The target is the flagellar protein FliT from Halomonas: MTSLNRGERTVTPIDVLRRYERLCELTRVMRTRAQERAWDELIDLQVHYVESVEKLAKSEKGLSFDIAQAERKVELLEEILENDLEVRQHLVERREVLDRQMQGTRNRQSLEQAYGASGRQRSPIHEL

The starting design is a 93-residue minibinder: KEEERKEIIKIRREVFGGDIEEVVKDLSILVFLIEALDKVPAEYKELEKKGKKGDKKEKEKVEEEFEWIQEEFDEVLKEFFEKPEKKMKKPEK

The predicted pose of the binder on its target:
């Protein structure tokens, strides 16, 4: 029941699972780059991540998975999300470093200019 | 911590199964926000080197932008843990 597609084969559940596997590999690389603080490379990988997910979402539309296929998809999704979460955690750590750098500079400025804001205390973000 | 990670994965799996693009958009936004934040401390330091008191207004704008980007980062990060129906609206008015 291929309704159209002059040159493309119909995407099957197995094809989609293969794409989930490739996406999972991509997130492993992204995790490694985040661990290495390789932000330039992470940005490039993020572009590919978005493109891959968009293509996957389109190819998955309207497909039905049997029980074994659905279970495999869940396994892949769980690893993808675990890697995604680890990347997010590295981004949080980077934000905290940048916040400390900025607060240190502002605190010196405030002291030199006769205390503009009560910035001598730790940032509320650090306390949270 | 392992229990919190498993719970987060379970919640996002339910959302991801229905809207994989939404999960990826959140991470993309976080990465771009970090790249923007990454440049601000050096930019602020360059303003400090100029040493002119007339630049106080510009330094304050940079400080406000830094704080605002951090607030956006935290908001996007929180949305990852919440169900989408609460946070799907774009303020596109």
């Amino acid at each position: 029941m291929t309704s159209l597609n002059r040159g493309e084969r119909t995407v099957t559940p197995i094809d989609v699972l293969r794409r989930y596997e490739r996406l999972c590999e991509l997130t492993r690389v992204m995790r490694t780059r985040a661990q290495e603080r390789a932000w330039d490379e992470l940005i490039d990988l993020q572009v590919h991540y978005v493109e891959s997910v968009e293509k996957l979402a389109k190819s998955e539309k309207g497909l039905s998975f049997d029980i074994a296929q659905a279970e495999r998809k869940v396994e892949l999704l769980e690893e993808i999300l675990e890697n995604d979460l680890e990347v997010r955690q590295h981004l949080v750590e980077r934000r905290e470093v940048l916040d400390r750098q900025m607060q240190g500079t502002r605190n010196r400025q405030s002291l030199e200019q006769a205390y503009g804001a009560s910035g001598r205390q730790r940032s509320p973000i650090h306390e949270l | 911590k392992e229990e919190e990670r498993k719970e987060i994965i379970k919640i996002r799996r339910e959302v991801f199964g229905g809207d994989i693009e939404e999960v990826v958009k959140d991470l993309s936004i976080l990465v771009f926000l970090i790249e923007a934040l990454d440049k601000v401390p050096a930019e602020y330091k360059e303003l400090e080197k100029k040493g002119k008191k007339g630049d106080k207004k510009e330094k304050e704008k940079v400080e406000e932008e830094f704080e605002w980007i951090q607030e956006e980062f935290d908001e996007v990060l929180k949305e990852f843990f919440e169900k989408p129906e609460k946070k799907m609206k774009k303020p596109e008015k």

The site runs along FliT's helices, where hydrophobic residues such as I43, V53, L81, L91 and M102 lie among the arginines R88, R94, R95 and R106. The binder meets it with three helices. All structures and effects described here are model-based predictions, untested by experiment. Each mutant is made from the best design so far and compared with it.

Is L30F favourable or unfavourable for binding?

Prediction: Very unfavourable. In binder helix 2, L30 rests against target R88. With phenylalanine there, the binder has no reliable modelled position, which suggests too little room for the ring.

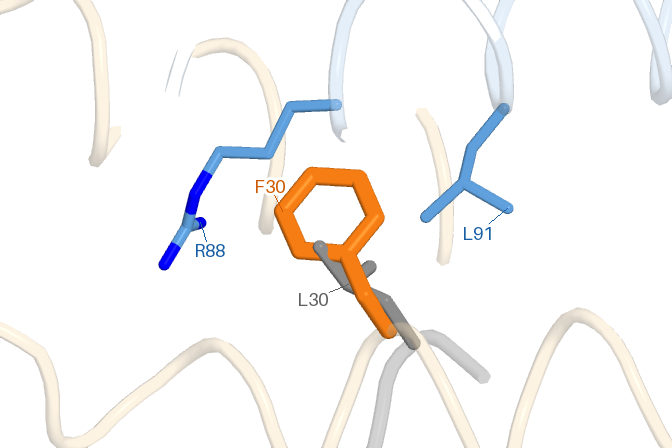
L30F beside target R88 and L91, with the old side chain gray, the new one orange and target residues blue. The close-ups each come from a single predicted structure, whose polar contacts are dashed; the text counts only contacts that most of the models share.

Is L30Q+F80I likely to hurt the interaction?

Prediction: Yes, badly. Binder L30 and F80, the latter in helix 3, both lean on target R88, and the mutant cannot be placed with confidence. Polar glutamine may cover the arginine's hydrocarbon stem poorly, though either substitution could be responsible.

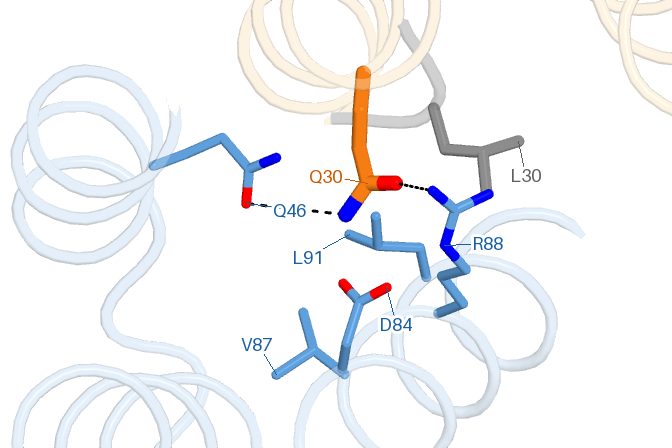
L30Q among target Q46, D84, V87, R88 and L91.

Is the F80H mutant a weaker or stronger partner for FliT?

Prediction: Apparently neither. Histidine gives up the contact with target R88, but neighbouring binder F81 now meets that arginine, perhaps compensating.

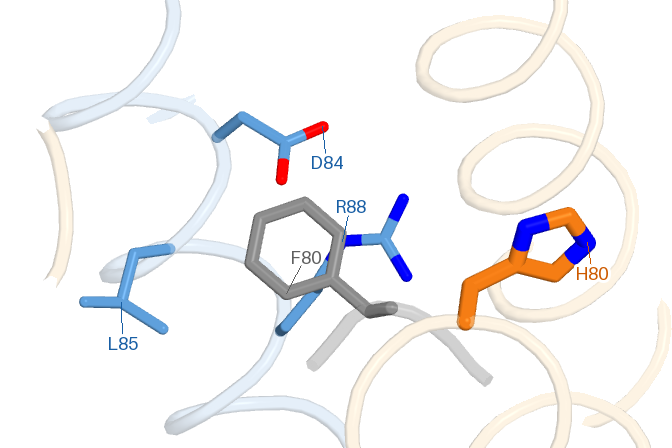
F80H near target D84, L85 and R88.

What is the effect of E48N+K56E+F80L on binding?

Prediction: Neutral. Leucine still lies against target R88, so that contact seems not to need a ring. Binder positions 48 and 56 only graze the target, before and after.

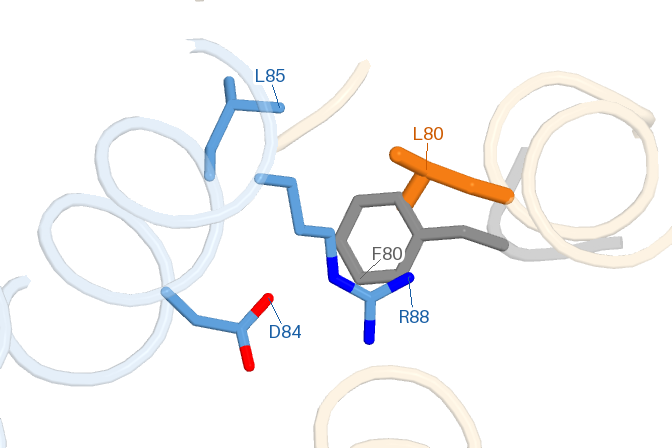
F80L near target D84, L85 and R88.

Suppose V31I+L77N is introduced. What happens to binding?

Prediction: It likely improves, and this becomes the best design so far. In binder helix 2, V31 touches target I43 and L91; isoleucine, one carbon larger, also reaches L42 and Q46. In helix 3, asparagine largely gives up binder L77's contact with target V92. Fuller packing at 31 is the plausible source of the gain, although neither substitution is tested alone.

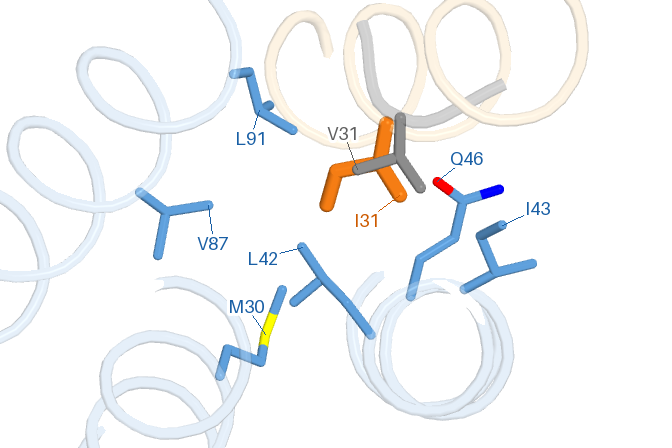
V31I among target L42, I43, Q46 and L91.

Is I20P favourable or unfavourable?

Prediction: Favourable, and it is carried forward. Binder I20 touches target V53 and A57, while proline keeps only V53. Nearby, binder F16 gains contact with target V53, and the backbone of binder V24 hydrogen-bonds to target Q46. Proline often suits the beginning of a helix, so it may help seat helix 2.

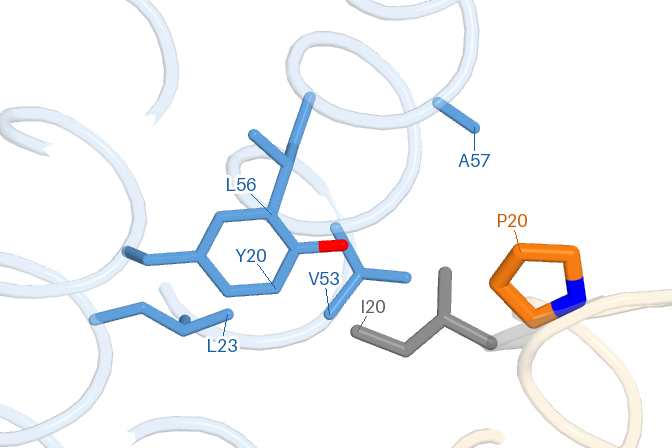
I20P near target Y20, V53, L56 and A57.

Would D38E+Y44H be likely to harm the interaction?

Prediction: No, it probably stays the same. Both sit in binder helix 2. The longer glutamate keeps the salt bridge to target R94, hydrogen-bonds to W39 and reaches L98. Histidine retains target M102 and T105 but loses tyrosine's contacts with R106 and Q109. Gains and losses may cancel, and neither substitution is kept.

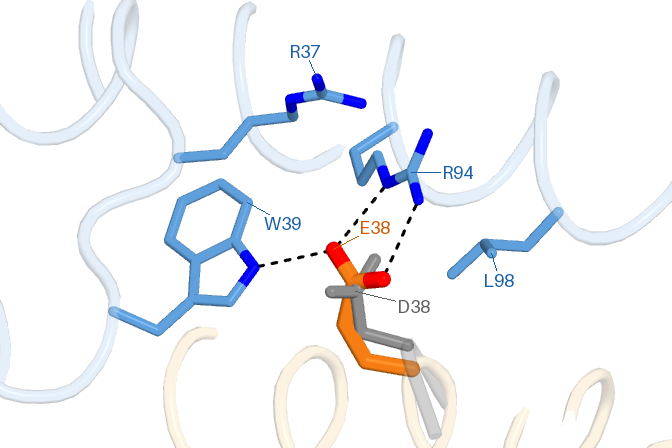
D38E beside target W39, R94 and L98.

Does E48I make the binder a weaker or stronger partner?

Prediction: Much weaker, it appears. Binder E48, in helix 2, lies close to target E112, so removing its charge might seem helpful. Instead the binder shifts, the isoleucine lands on target E71, and binder R13 loses its salt bridge to target E78. An exposed hydrophobic group may encourage a competing arrangement.

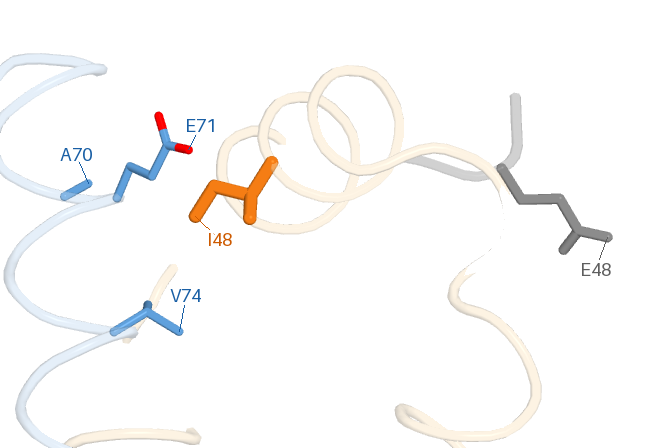
E48I near target A70, E71 and V74, with the old binder laid onto the new pose.

How does R5H+Q70L affect binding?

Prediction: Neutral. In binder helix 1, histidine loses arginine's contacts with target L85 and Q89 but hydrogen-bonds to E82. In helix 3, leucine lies against target R95 and D99 without glutamine's hydrogen bonds to them, suggesting that packing can stand in for those bonds.

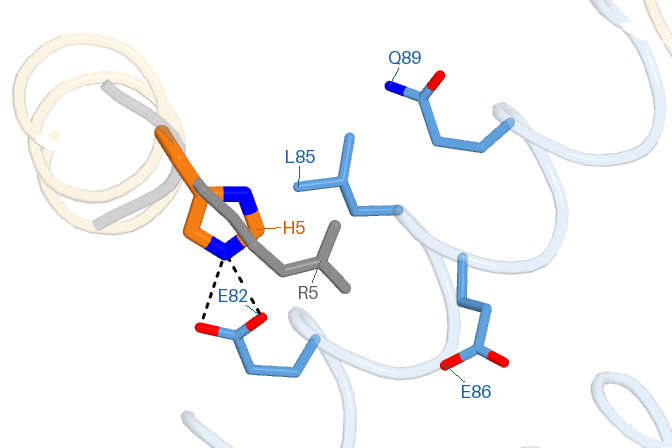
R5H near target E82, L85 and Q89.

What happens to binding if V24A+F32L+K59I is introduced?

Prediction: Probably little change. Alanine keeps valine's contacts with target Y49, V50 and V53. Leucine meets target I43 more fully than binder F32 does, while position 59 draws away from target Q109. None is kept at this step.

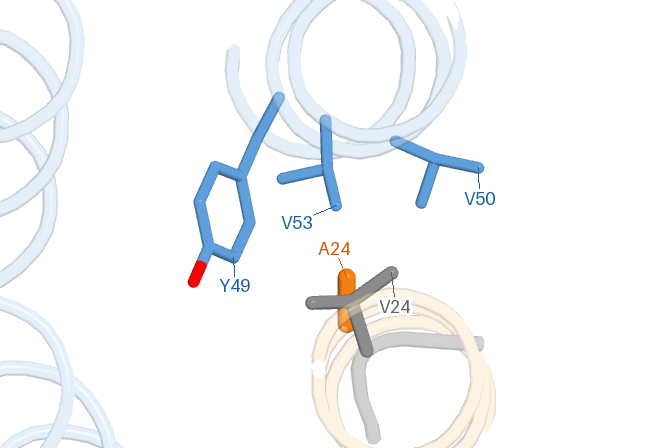
V24A against target Y49, V50 and V53.

Is F66D+F80E favourable or unfavourable for binding?

Prediction: Strongly unfavourable, with no dependable bound arrangement. Binder F66 covers target L98, D99 and M102, and binder F80 covers target L85 and R88. Two acids remove much hydrophobic surface from helix 3, and the aspartate may also repel target D99.

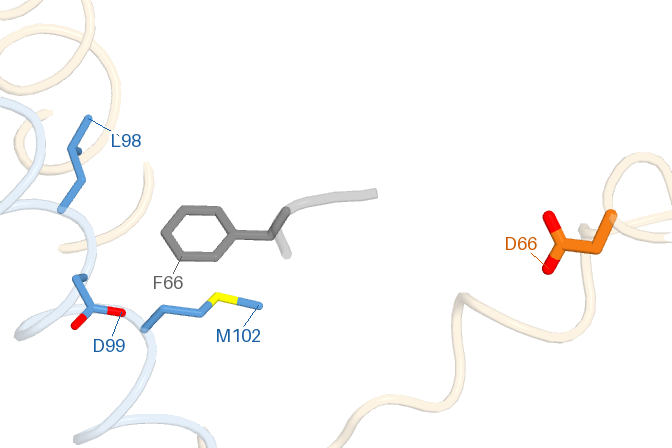
F66D laid onto the earlier design's pose, beside target L98, D99 and M102.

Is I9L+E63P+D74Y likely to hurt the interaction?

Prediction: Yes, severely, and the binder's placement becomes uncertain. Beforehand, binder I9 nestles among target E78, L81, E82 and L85, binder E63 touches target R106, and binder D74 forms a salt bridge with target R95. Proline could disrupt helix 3 and tyrosine cannot keep the charge pair, but the individual effects are unresolved.

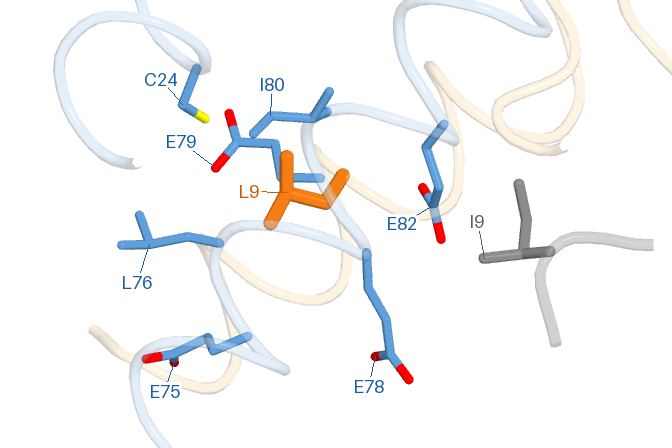
I9L laid onto the earlier design's pose, with target residues including E78 and E82.

Is the V23I+F66I+D74N mutant a weaker or stronger partner?

Prediction: Far weaker, it seems. Binder position 23 loses its backbone hydrogen bond to target R88. Isoleucine at 66 keeps target M102 but misses L98 and D99, and asparagine at 74 reduces the salt bridge with target R95 to a hydrogen bond. Any of these losses could contribute.

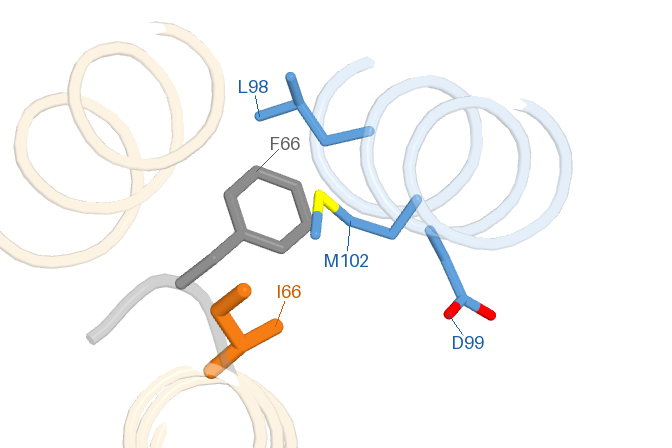
F66I beside target L98, D99 and M102.

What is the effect of V24A+D38Q+P41S?

Prediction: Positive, and all three are carried forward. Alanine again keeps target Y49, V50 and V53. Glutamine trades the salt bridge with target R94 for a hydrogen bond and lies along W39, R94 and L98. Serine only brushes target L98, which binder P41 contacts fully, but removing an internal proline may relax helix 2. Since V24A also appears in a neutral mutant, the other two are tempting explanations, though nothing isolates them.

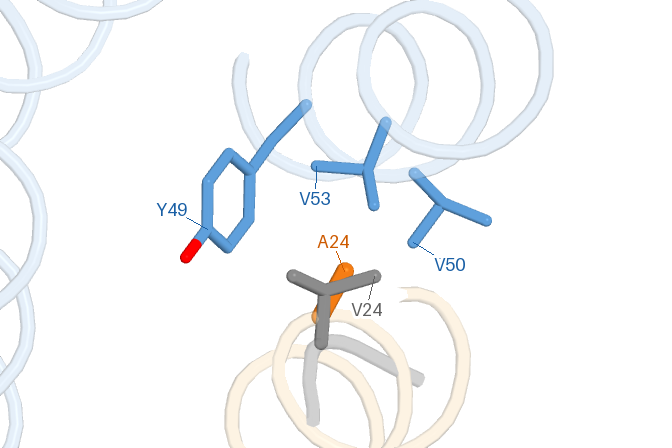
V24A facing target Y49, V50 and V53.

Suppose the binder receives I34V. What happens to its binding?

Prediction: Probably very little. In helix 2, the shorter valine keeps target L91 and R94 and loses R95, a contact that seems dispensable here. Isoleucine stays.

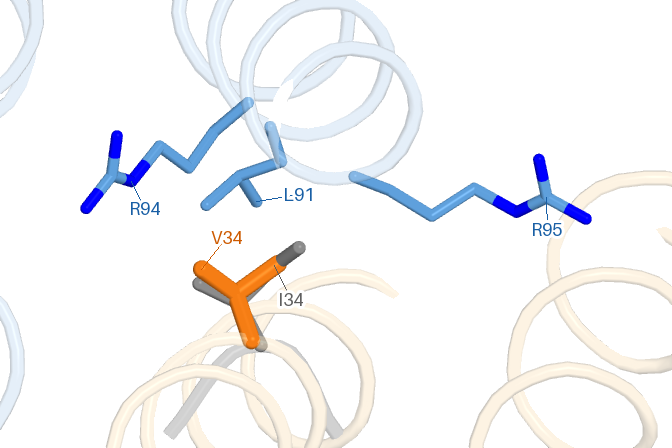
I34V beside target L91, R94 and R95.

Is I34V+E48I favourable or unfavourable?

Prediction: Very unfavourable, with no convincing placement on the target. In the best design so far, binder E48 touches target T105 and hydrogen-bonds to Q109, a bond isoleucine's side chain cannot make. Because I34V alone looks neutral and E48I alone is damaging in an earlier design, E48I is the likely cause.

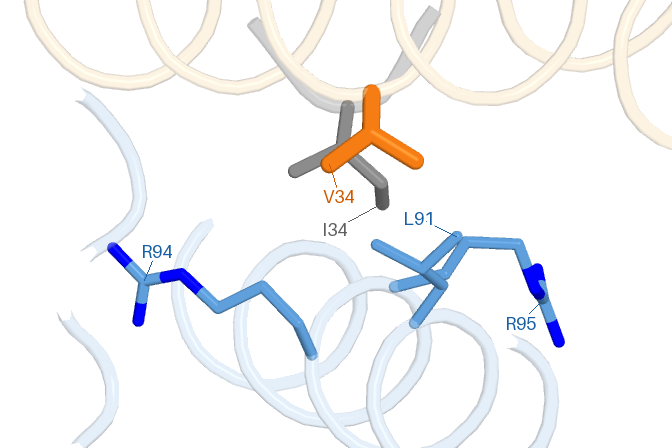
I34V laid onto the earlier design's pose, near target L91, R94 and R95.

Is I31Y+I34L+F73Y likely to harm the interaction?

Prediction: Yes, greatly, and no trustworthy complex emerges. Binder I31, I34 and F73 all converge on target L91. Two tyrosines add bulk and hydroxyl groups to this hydrophobic cluster while leucine alters its shape, so crowding is a reasonable guess.

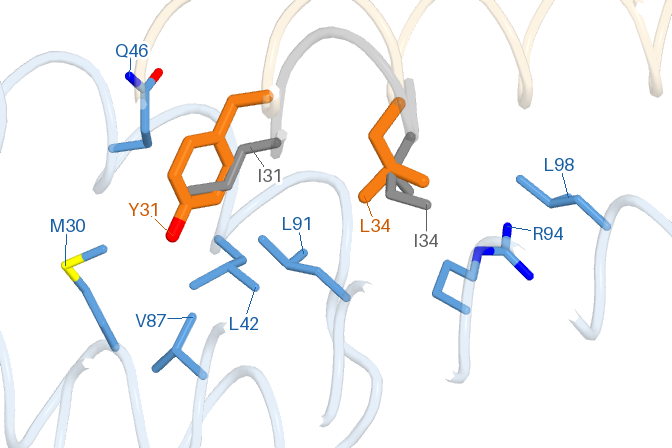
I31Y+I34L among target L42, Q46, V87, L91 and R94.

Does E21D give a weaker or stronger partner?

Prediction: Apparently neither. Early in binder helix 2, the shorter aspartate still touches target E54 without bringing the two negative charges so close. That repulsion may cost little, and the substitution is not kept.

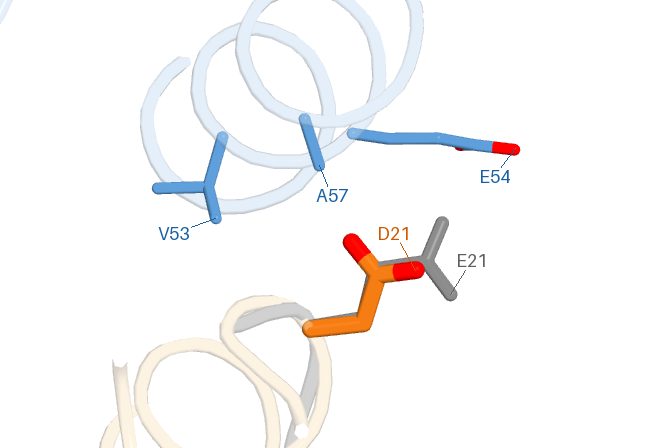
E21D near target V53, E54 and A57.

The best design overall carries I20P+V24A+V31I+D38Q+P41S+L77N. It has a confidently modelled interface and is predicted to bind far better than the start: KEEERKEIIKIRREVFGGDPEEVAKDLSILIFLIEALQKVSAEYKELEKKGKKGDKKEKEKVEEEFEWIQEEFDEVNKEFFEKPEKKMKKPEK

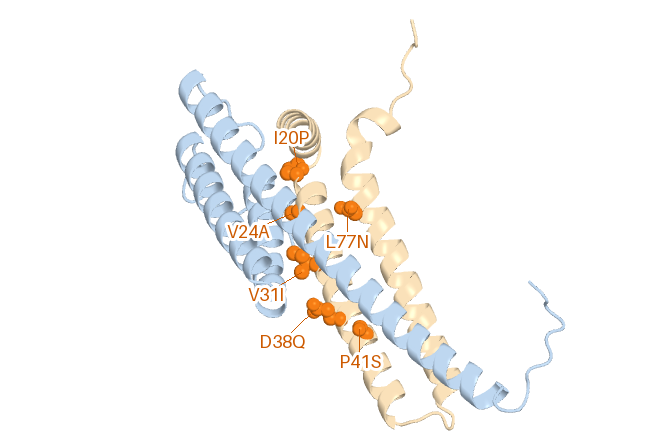
The final complex, with the target pale blue, the binder pale orange and side chains that differ from the start as orange spheres.

What does FliT want from a binder? The predictions favour a closely fitted hydrophobic centre: binder L27 and L30 against target R88, and binder I31, I34 and F73 around target L91, with valine tolerated at 34. On either side, binder I9 meets target L81, and the ring of binder F66 spans target L98 and M102. Polar contacts surround these, pairing binder R13, S28, E48, E67 and D74 with target E78, Q46, Q109, R106 and R95, respectively.

Along binder helix 2, the predictions favour proline at 20 and, as a set, alanine at 24, glutamine at 38 and serine at 41. Binder position 80 tolerates leucine or histidine. The clearest things to avoid in the binder are phenylalanine at 30 and isoleucine at 48. Combined substitutions also caution, less directly, against a polar residue at 30, tyrosines in the central cluster, proline at 63, acids at 66 and 80, and giving up the ring at 66 or the charge at 74.